# Tuning a minibinder against a rhodanese domain

The binder covers a mixed surface on a rhodanese domain-containing protein from Eggerthellales. The site takes in a strand near the target's N-terminus, several loops and parts of the neighbouring helices, with hydrophobic side chains lying among acidic and basic ones.

Target sequence: MAAQIVDAQFVRSHIGKLPIIDVRPAELYDEGHIPTAINVCVADFDRYGAEEADEFSKECRRHAFTEECPIIVYCQVGRHAKQACDLLEAEGYQHLYLYLGSFDDWASDPENPIEK

The starting design is a helical minibinder of 69 residues: QSELQARAEAKIIANAEKYLERFVEYYVSDEDYKSADDLIEALEDFIEDMSEELQDAYRNAAVEYMKSR

All structures and outcomes here are computed predictions, untested by experiment. Each step makes one edit to the working design, the best version so far, and is compared with it.

## 1. Asp45 to Leu

The Asp45 to Leu variant brings no predicted gain or loss, so Asp stays. In the binder's second helix, either side chain only grazes the target's Lys82, which may explain the indifference. A salt bridge appears between binder Glu31 and target Arg79, without evident benefit.

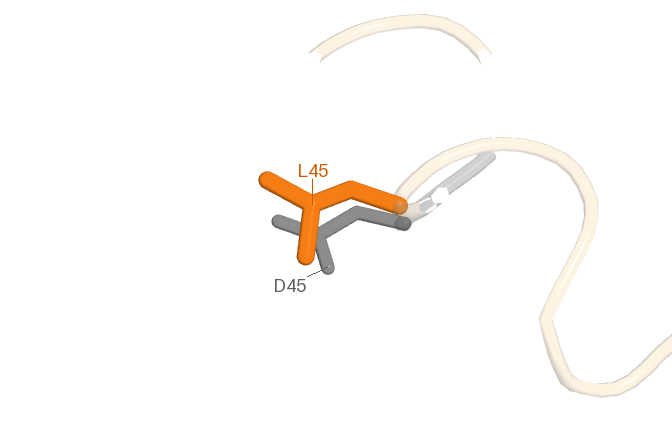
Asp45 to Leu, with no target residue near enough to draw; close-ups show the old side chain in gray, the new in orange and target residues in blue. Dashes in these pictures mark polar contacts in a single prediction; only those that persist from model to model count as bonds in the text.

## 2. Met50 to Phe

Checked in silico, Met50 to Phe looks like a large upgrade, and it joins the working design. In the loop after the second helix, Met rests against the target's Leu100 alone. Phe keeps that contact and reaches the target's Met1, Ile5 and Lys82, while binder Tyr19 settles against target Asp105. The broad, rigid ring probably fills this largely hydrophobic patch better than a slender, flexible Met.

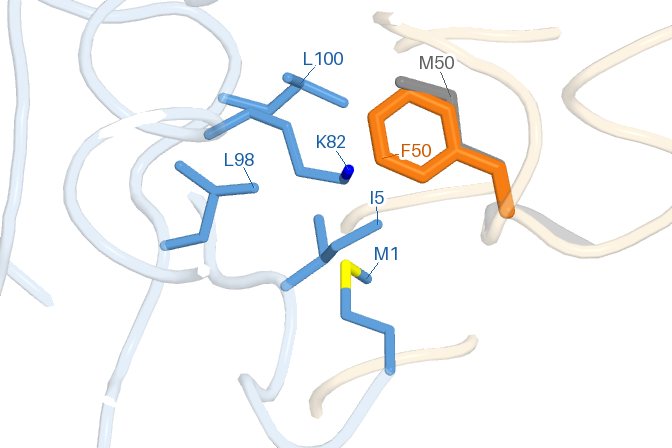
Met50 to Phe, with target Met1, Ile5, Lys82, Leu98 and Leu100.

## 3. Arg7 to Leu

Arg7 to Leu is predicted to make the binder less potent, so Arg remains. From the first helix, Arg forms a salt bridge with the target's Asp7, whereas Leu finds no lasting partner. Binder Lys11 picks up Asp7, but apparently cannot make up the loss, and binder Tyr19 lies less snugly against target Asp105.

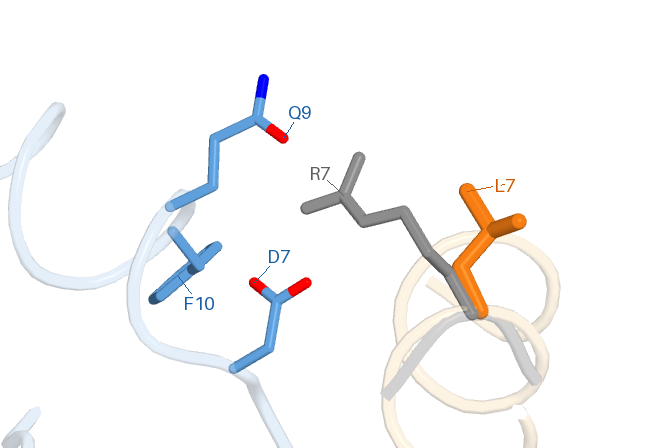
Arg7 to Leu, with target Asp7, Gln9 and Phe10.

## 4. Glu9 to Lys

When you change Glu9 to Lys, predicted affinity falls sharply, and the edit is discarded. This first-helix Glu only brushes the target's Ile5, yet the variant cannot be placed reliably on the target. So light a contact does not explain the result, though reversing the charge might disturb the binder's own electrostatics.

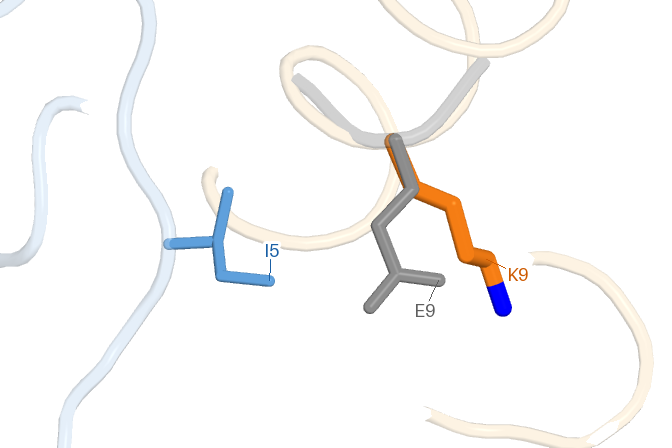
Glu9 to Lys, with target Ile5.

## 5. Gln5 to Asn

The computed verdict on Gln5 to Asn is a loss, so Gln stays. Near the start of the first helix, Gln lies against the target's Ile5. Asn keeps the contact and adds a hydrogen bond to that residue's backbone, so the contacts do not explain the decline. An extra hydrogen bond does not guarantee a better design.

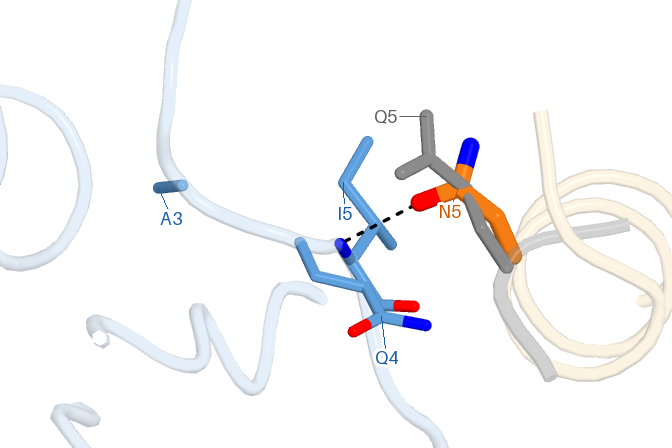
Gln5 to Asn, with target Ala3, Gln4 and Ile5.

## 6. Arg22 to Tyr

With Arg22 to Tyr, modelled binding gets worse, and Arg is retained. This first-helix Arg leans on the target's Asp104 and forms a salt bridge with it. Tyr touches both Asp104 and the target's Val77, but carries no charge. The added surface contact seems a poor trade for the ion pair.

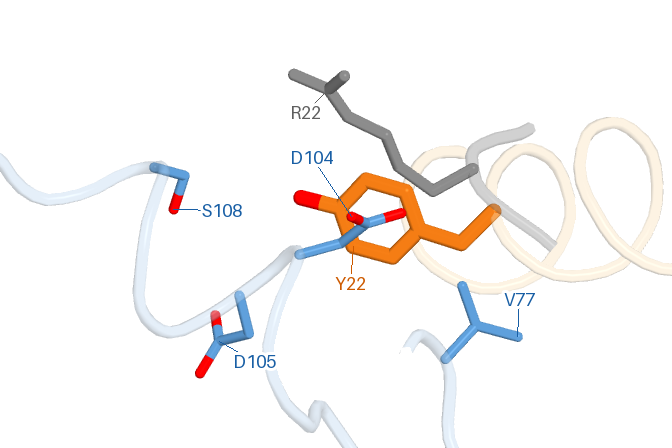
Arg22 to Tyr, with target Val77, Asp104, Asp105 and Ser108.

## 7. Phe46 to Ile

The Phe46 to Ile variant is dropped, as it is predicted to bind far worse. From the second helix, Phe nestles among the target's Gly78, Arg79, Lys82 and Leu100. With Ile, no dependable binding arrangement emerges. A shorter, branched side chain probably cannot span the surface that the flat ring covers.

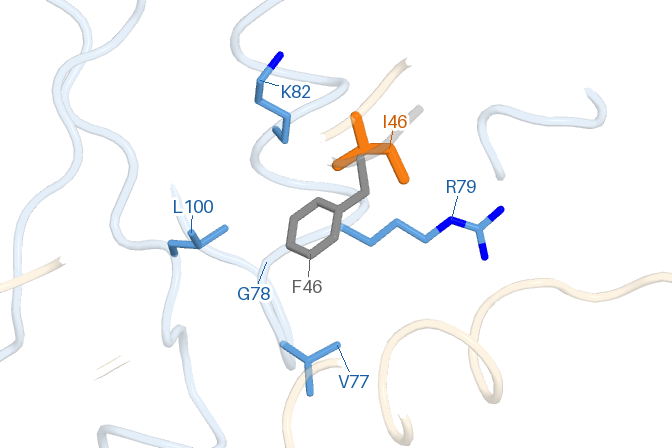
Phe46 to Ile, with target Val77, Gly78, Arg79, Lys82 and Leu100.

## 8. Arg22 to Gln

In silico, Arg22 to Gln looks like a severe downgrade and is set aside. Gln cannot reproduce the salt bridge to the target's Asp104, and the binder's placement becomes uncertain. Both neutral replacements suggest that positive charge matters here; Tyr may suffer less because its ring still offers some packing.

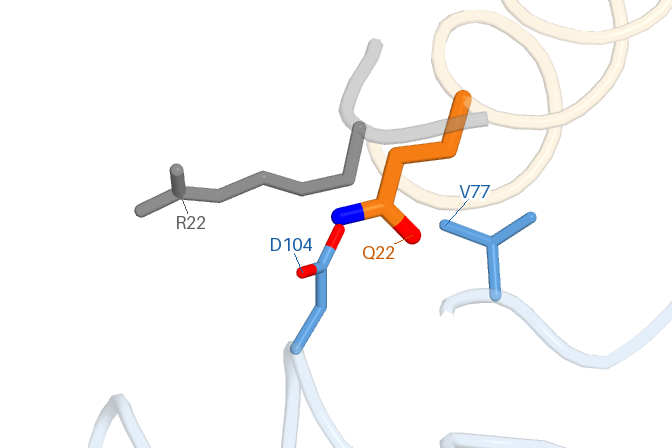
Arg22 to Gln, with target Val77 and Asp104.

## 9. Phe46 to Leu

Phe46 to Leu is expected to render the binder less potent, so Phe stays. Leu still touches the target's Lys82 but gives up Gly78, Arg79 and Leu100, and binder Phe50 loses target Met1. Although Leu fares better than Ile, both results suggest that hydrophobicity is not enough without the ring's size and shape.

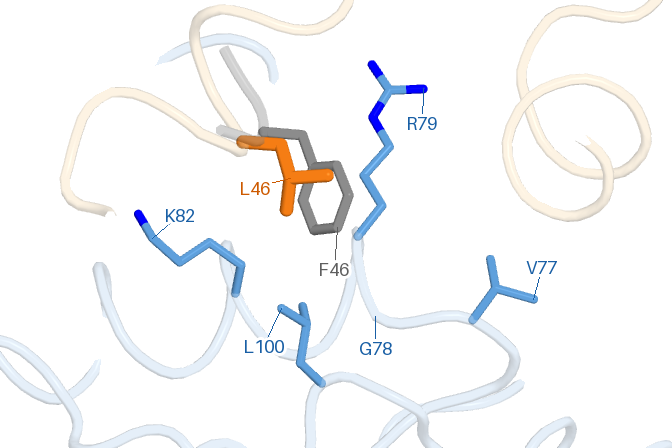
Phe46 to Leu, with target Val77, Gly78, Arg79, Lys82 and Leu100.

## 10. Tyr27 to Lys

When you change Tyr27 to Lys, computed affinity falls, and Tyr is kept. Late in the first helix, its ring lies against the target's Val77, Arg79 and His80. Lys only skims Arg79, whose like charge may repel it. Elsewhere, binder Phe23 gains a backbone hydrogen bond with Arg79, but binder Tyr19 loses target Asp105 and binder Phe46 loses target Gly78.

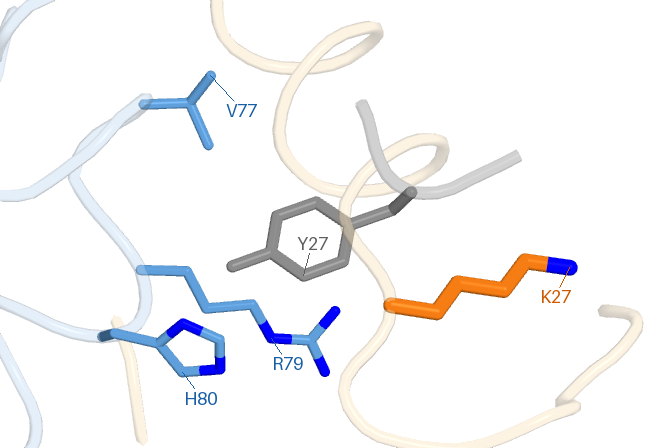
Tyr27 to Lys, with target Val77, Arg79 and His80.

## 11. Leu54 to Arg

For Leu54 to Arg, the predicted verdict is a heavy loss, so Leu remains. It sits in the third helix, in marginal contact with the target's Ile5 and Leu100. The Arg variant has no trustworthy placement. A long, charged side chain may be hard to accommodate beside this hydrophobic patch, or may upset the binder's own packing.

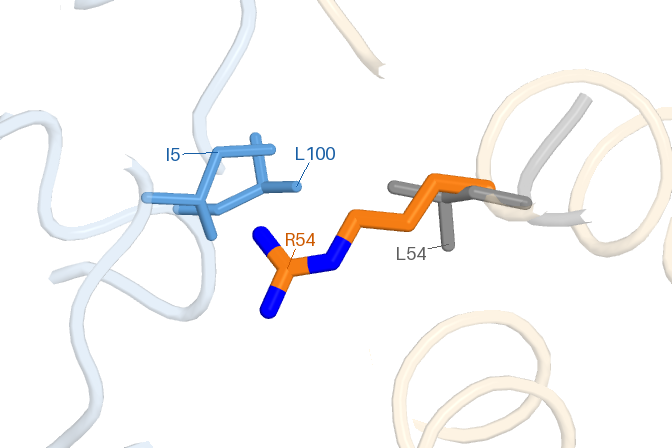
Leu54 to Arg, with the variant laid onto the earlier design's pose beside target Ile5 and Leu100.

## 12. Asp49 to Trp

When it comes to Asp49 to Trp, modelled binding gets much worse, and Asp stays. This loop residue touches the target's Met1 and forms a salt bridge with its Lys82, despite the like charge of target Asp86 nearby. Trp leaves the complex without a well-defined arrangement. Losing the ion pair, adding bulk, or both could be responsible.

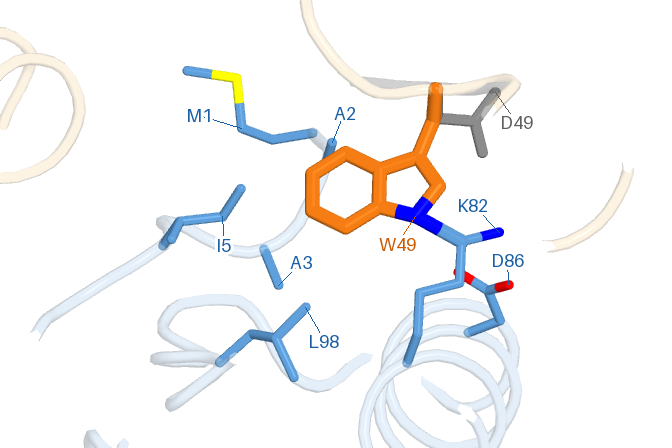
Asp49 to Trp, with target residues including Met1, Ile5, Lys82 and Asp86.

## 13. Gln5 to Met

The Gln5 to Met variant is predicted to bind worse and is dropped. Met lies against the target's Ile5 just as Gln does, while binder Tyr19 loses some contact with target Asp105. Neither the shorter Asn nor the more hydrophobic Met matches Gln, and the local contacts offer no clear reason.

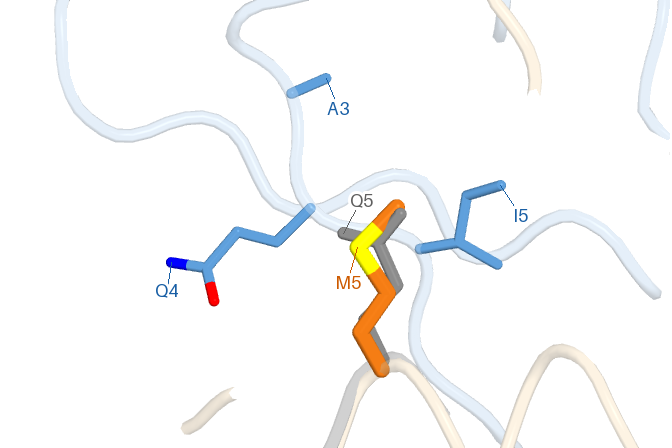
Gln5 to Met, with target Ala3, Gln4 and Ile5.

## 14. Phe23 to Tyr

Checked in silico, Phe23 to Tyr looks like an upgrade and enters the working design. This first-helix ring rests against the target's Arg79. Tyr preserves that contact and adds a hydrogen bond to the same residue. The new hydroxyl plausibly helps by giving Arg79 a polar partner without sacrificing the aromatic surface.

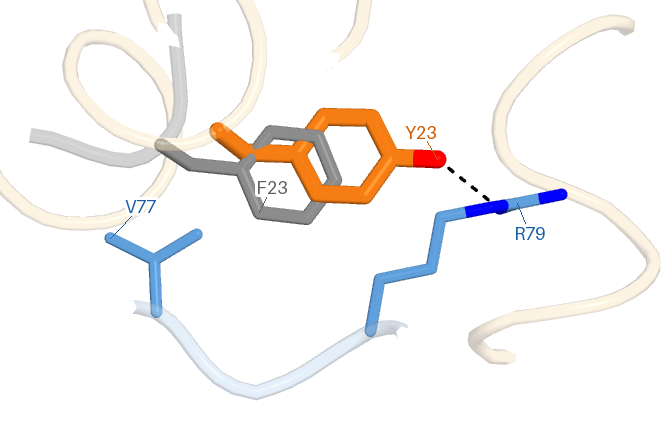
Phe23 to Tyr, with target Val77 and Arg79.

## 15. Lys11 to His

Lys11 to His leaves the binder less potent in the prediction, so Lys is retained. Its first-helix salt bridge to the target's Asp105 becomes a hydrogen bond. Shorter and mostly uncharged, His is probably a weaker partner for the carboxylate. A new contact between binder Arg22 and target Val77 does not compensate.

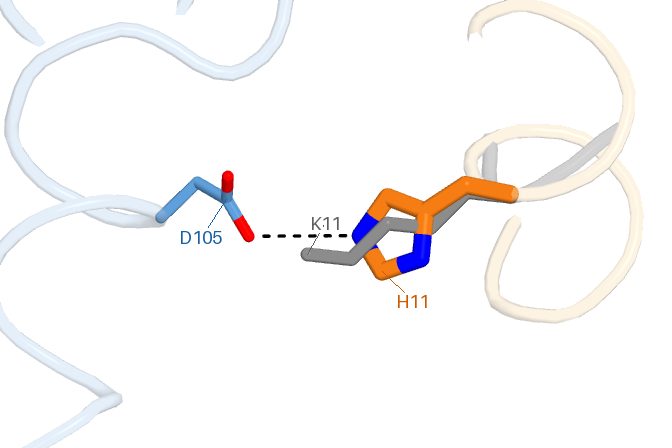
Lys11 to His, with target Asp105.

## 16. Tyr26 to Glu

When you change Tyr26 to Glu, expected affinity falls, and Tyr stays. From the first helix, Tyr covers the target's Leu28, Gln76 and Val77; Glu keeps only the latter two. Binder Arg22 gains target Val77, but binder Tyr23 loses its hydrogen bond to target Arg79. A carboxylate likely suits this partly hydrophobic spot less well than a ring.

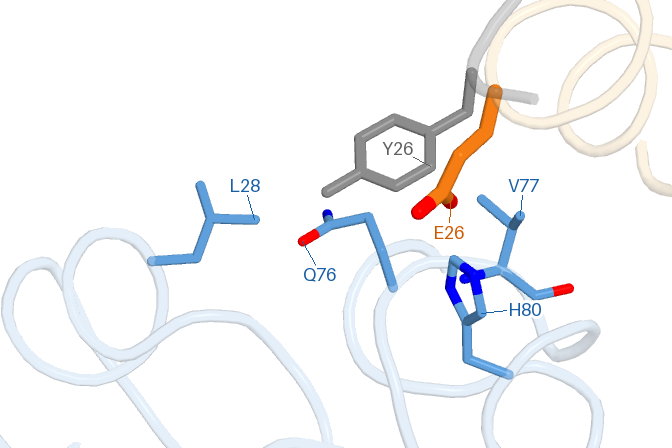
Tyr26 to Glu, with target Leu28, Gln76, Val77 and His80.

## 17. Tyr19 to Phe

The computed verdict on Tyr19 to Phe is a loss, so Tyr is kept. Midway along the first helix, Tyr touches the target's Gly101 and hydrogen-bonds to its Asp105. Phe touches both but lacks the hydroxyl for that bond, the likeliest cause of the decline. Binder Asp49 and Phe50 also lose target Met1, while Phe50 gains target Leu98.

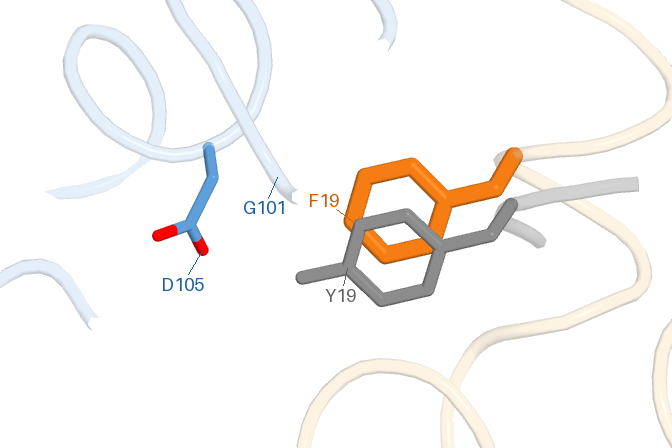
Tyr19 to Phe, with target Gly101 and Asp105.

## 18. Leu4 to Phe

With Leu4 to Phe, predicted binding gets better, and the edit is carried forward. At the start of the first helix, both side chains meet the target's Phe10, but two aromatic rings may fit together better. Salt bridges also shift: binder Lys11 moves from target Asp105 to Asp7, and binder Arg22 from target Asp104 to Asp105. Either the ring or this rearrangement could account for the gain.

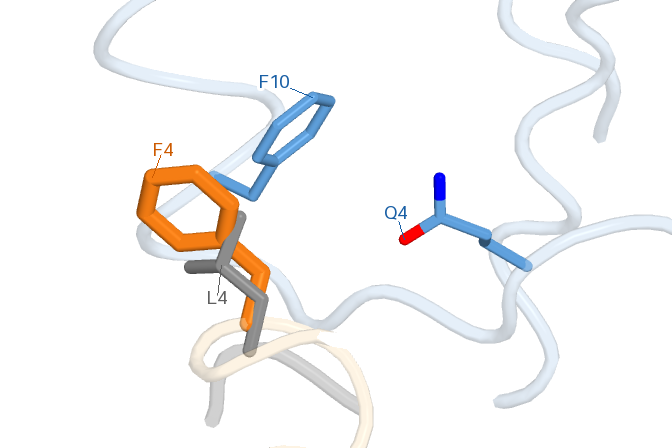
Leu4 to Phe, with target Gln4 and Phe10.

## The resulting design

The best design combines Met50 to Phe, Phe23 to Tyr and Leu4 to Phe. It is predicted to bind far better than the starting design, with a confidently modelled interface.

Final sequence: QSEFQARAEAKIIANAEKYLERYVEYYVSDEDYKSADDLIEALEDFIEDFSEELQDAYRNAAVEYMKSR

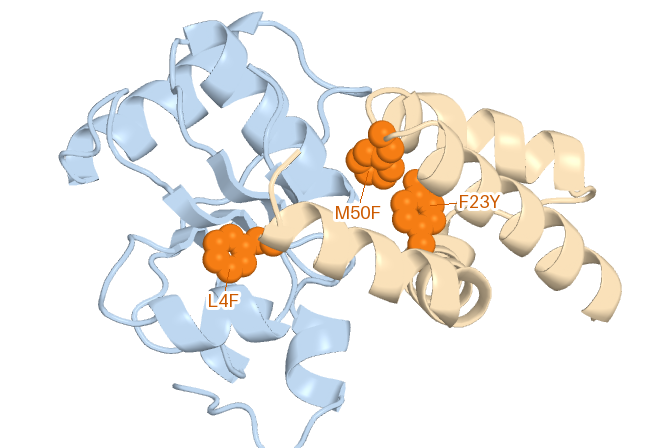
The whole final complex, with the target in pale blue, the binder in pale orange and the side chains that differ from the start as orange spheres.

## What this target wants

The predictions favor aromatic rings across much of the interface. Binder Phe46 and Phe50 share the target's Lys82 and Leu100, with Phe50 extending to its Ile5, while binder Phe4 meets target Phe10. Binder Tyr23, Tyr26 and Tyr27 cover the target's stretch from Gln76 to His80. Tyr is preferred to Phe at binder position 19, where it hydrogen-bonds to target Asp105, and at 23, although the hydrogen bond to target Arg79 is absent from the final model.

They also favor complementary charges: binder Arg7, Lys11 and Arg22 facing the target's Asp7, Asp104 and Asp105, with exact pairings able to shift, and binder Asp49 facing target Lys82.

The predictions argue against neutralizing those charges, swapping Phe46 for an aliphatic side chain, or placing charged residues at binder positions 26 and 27. They also favor leaving binder Gln5, Glu9 and Leu54 as they are, since even modest contact with the target does not make a position safe to edit.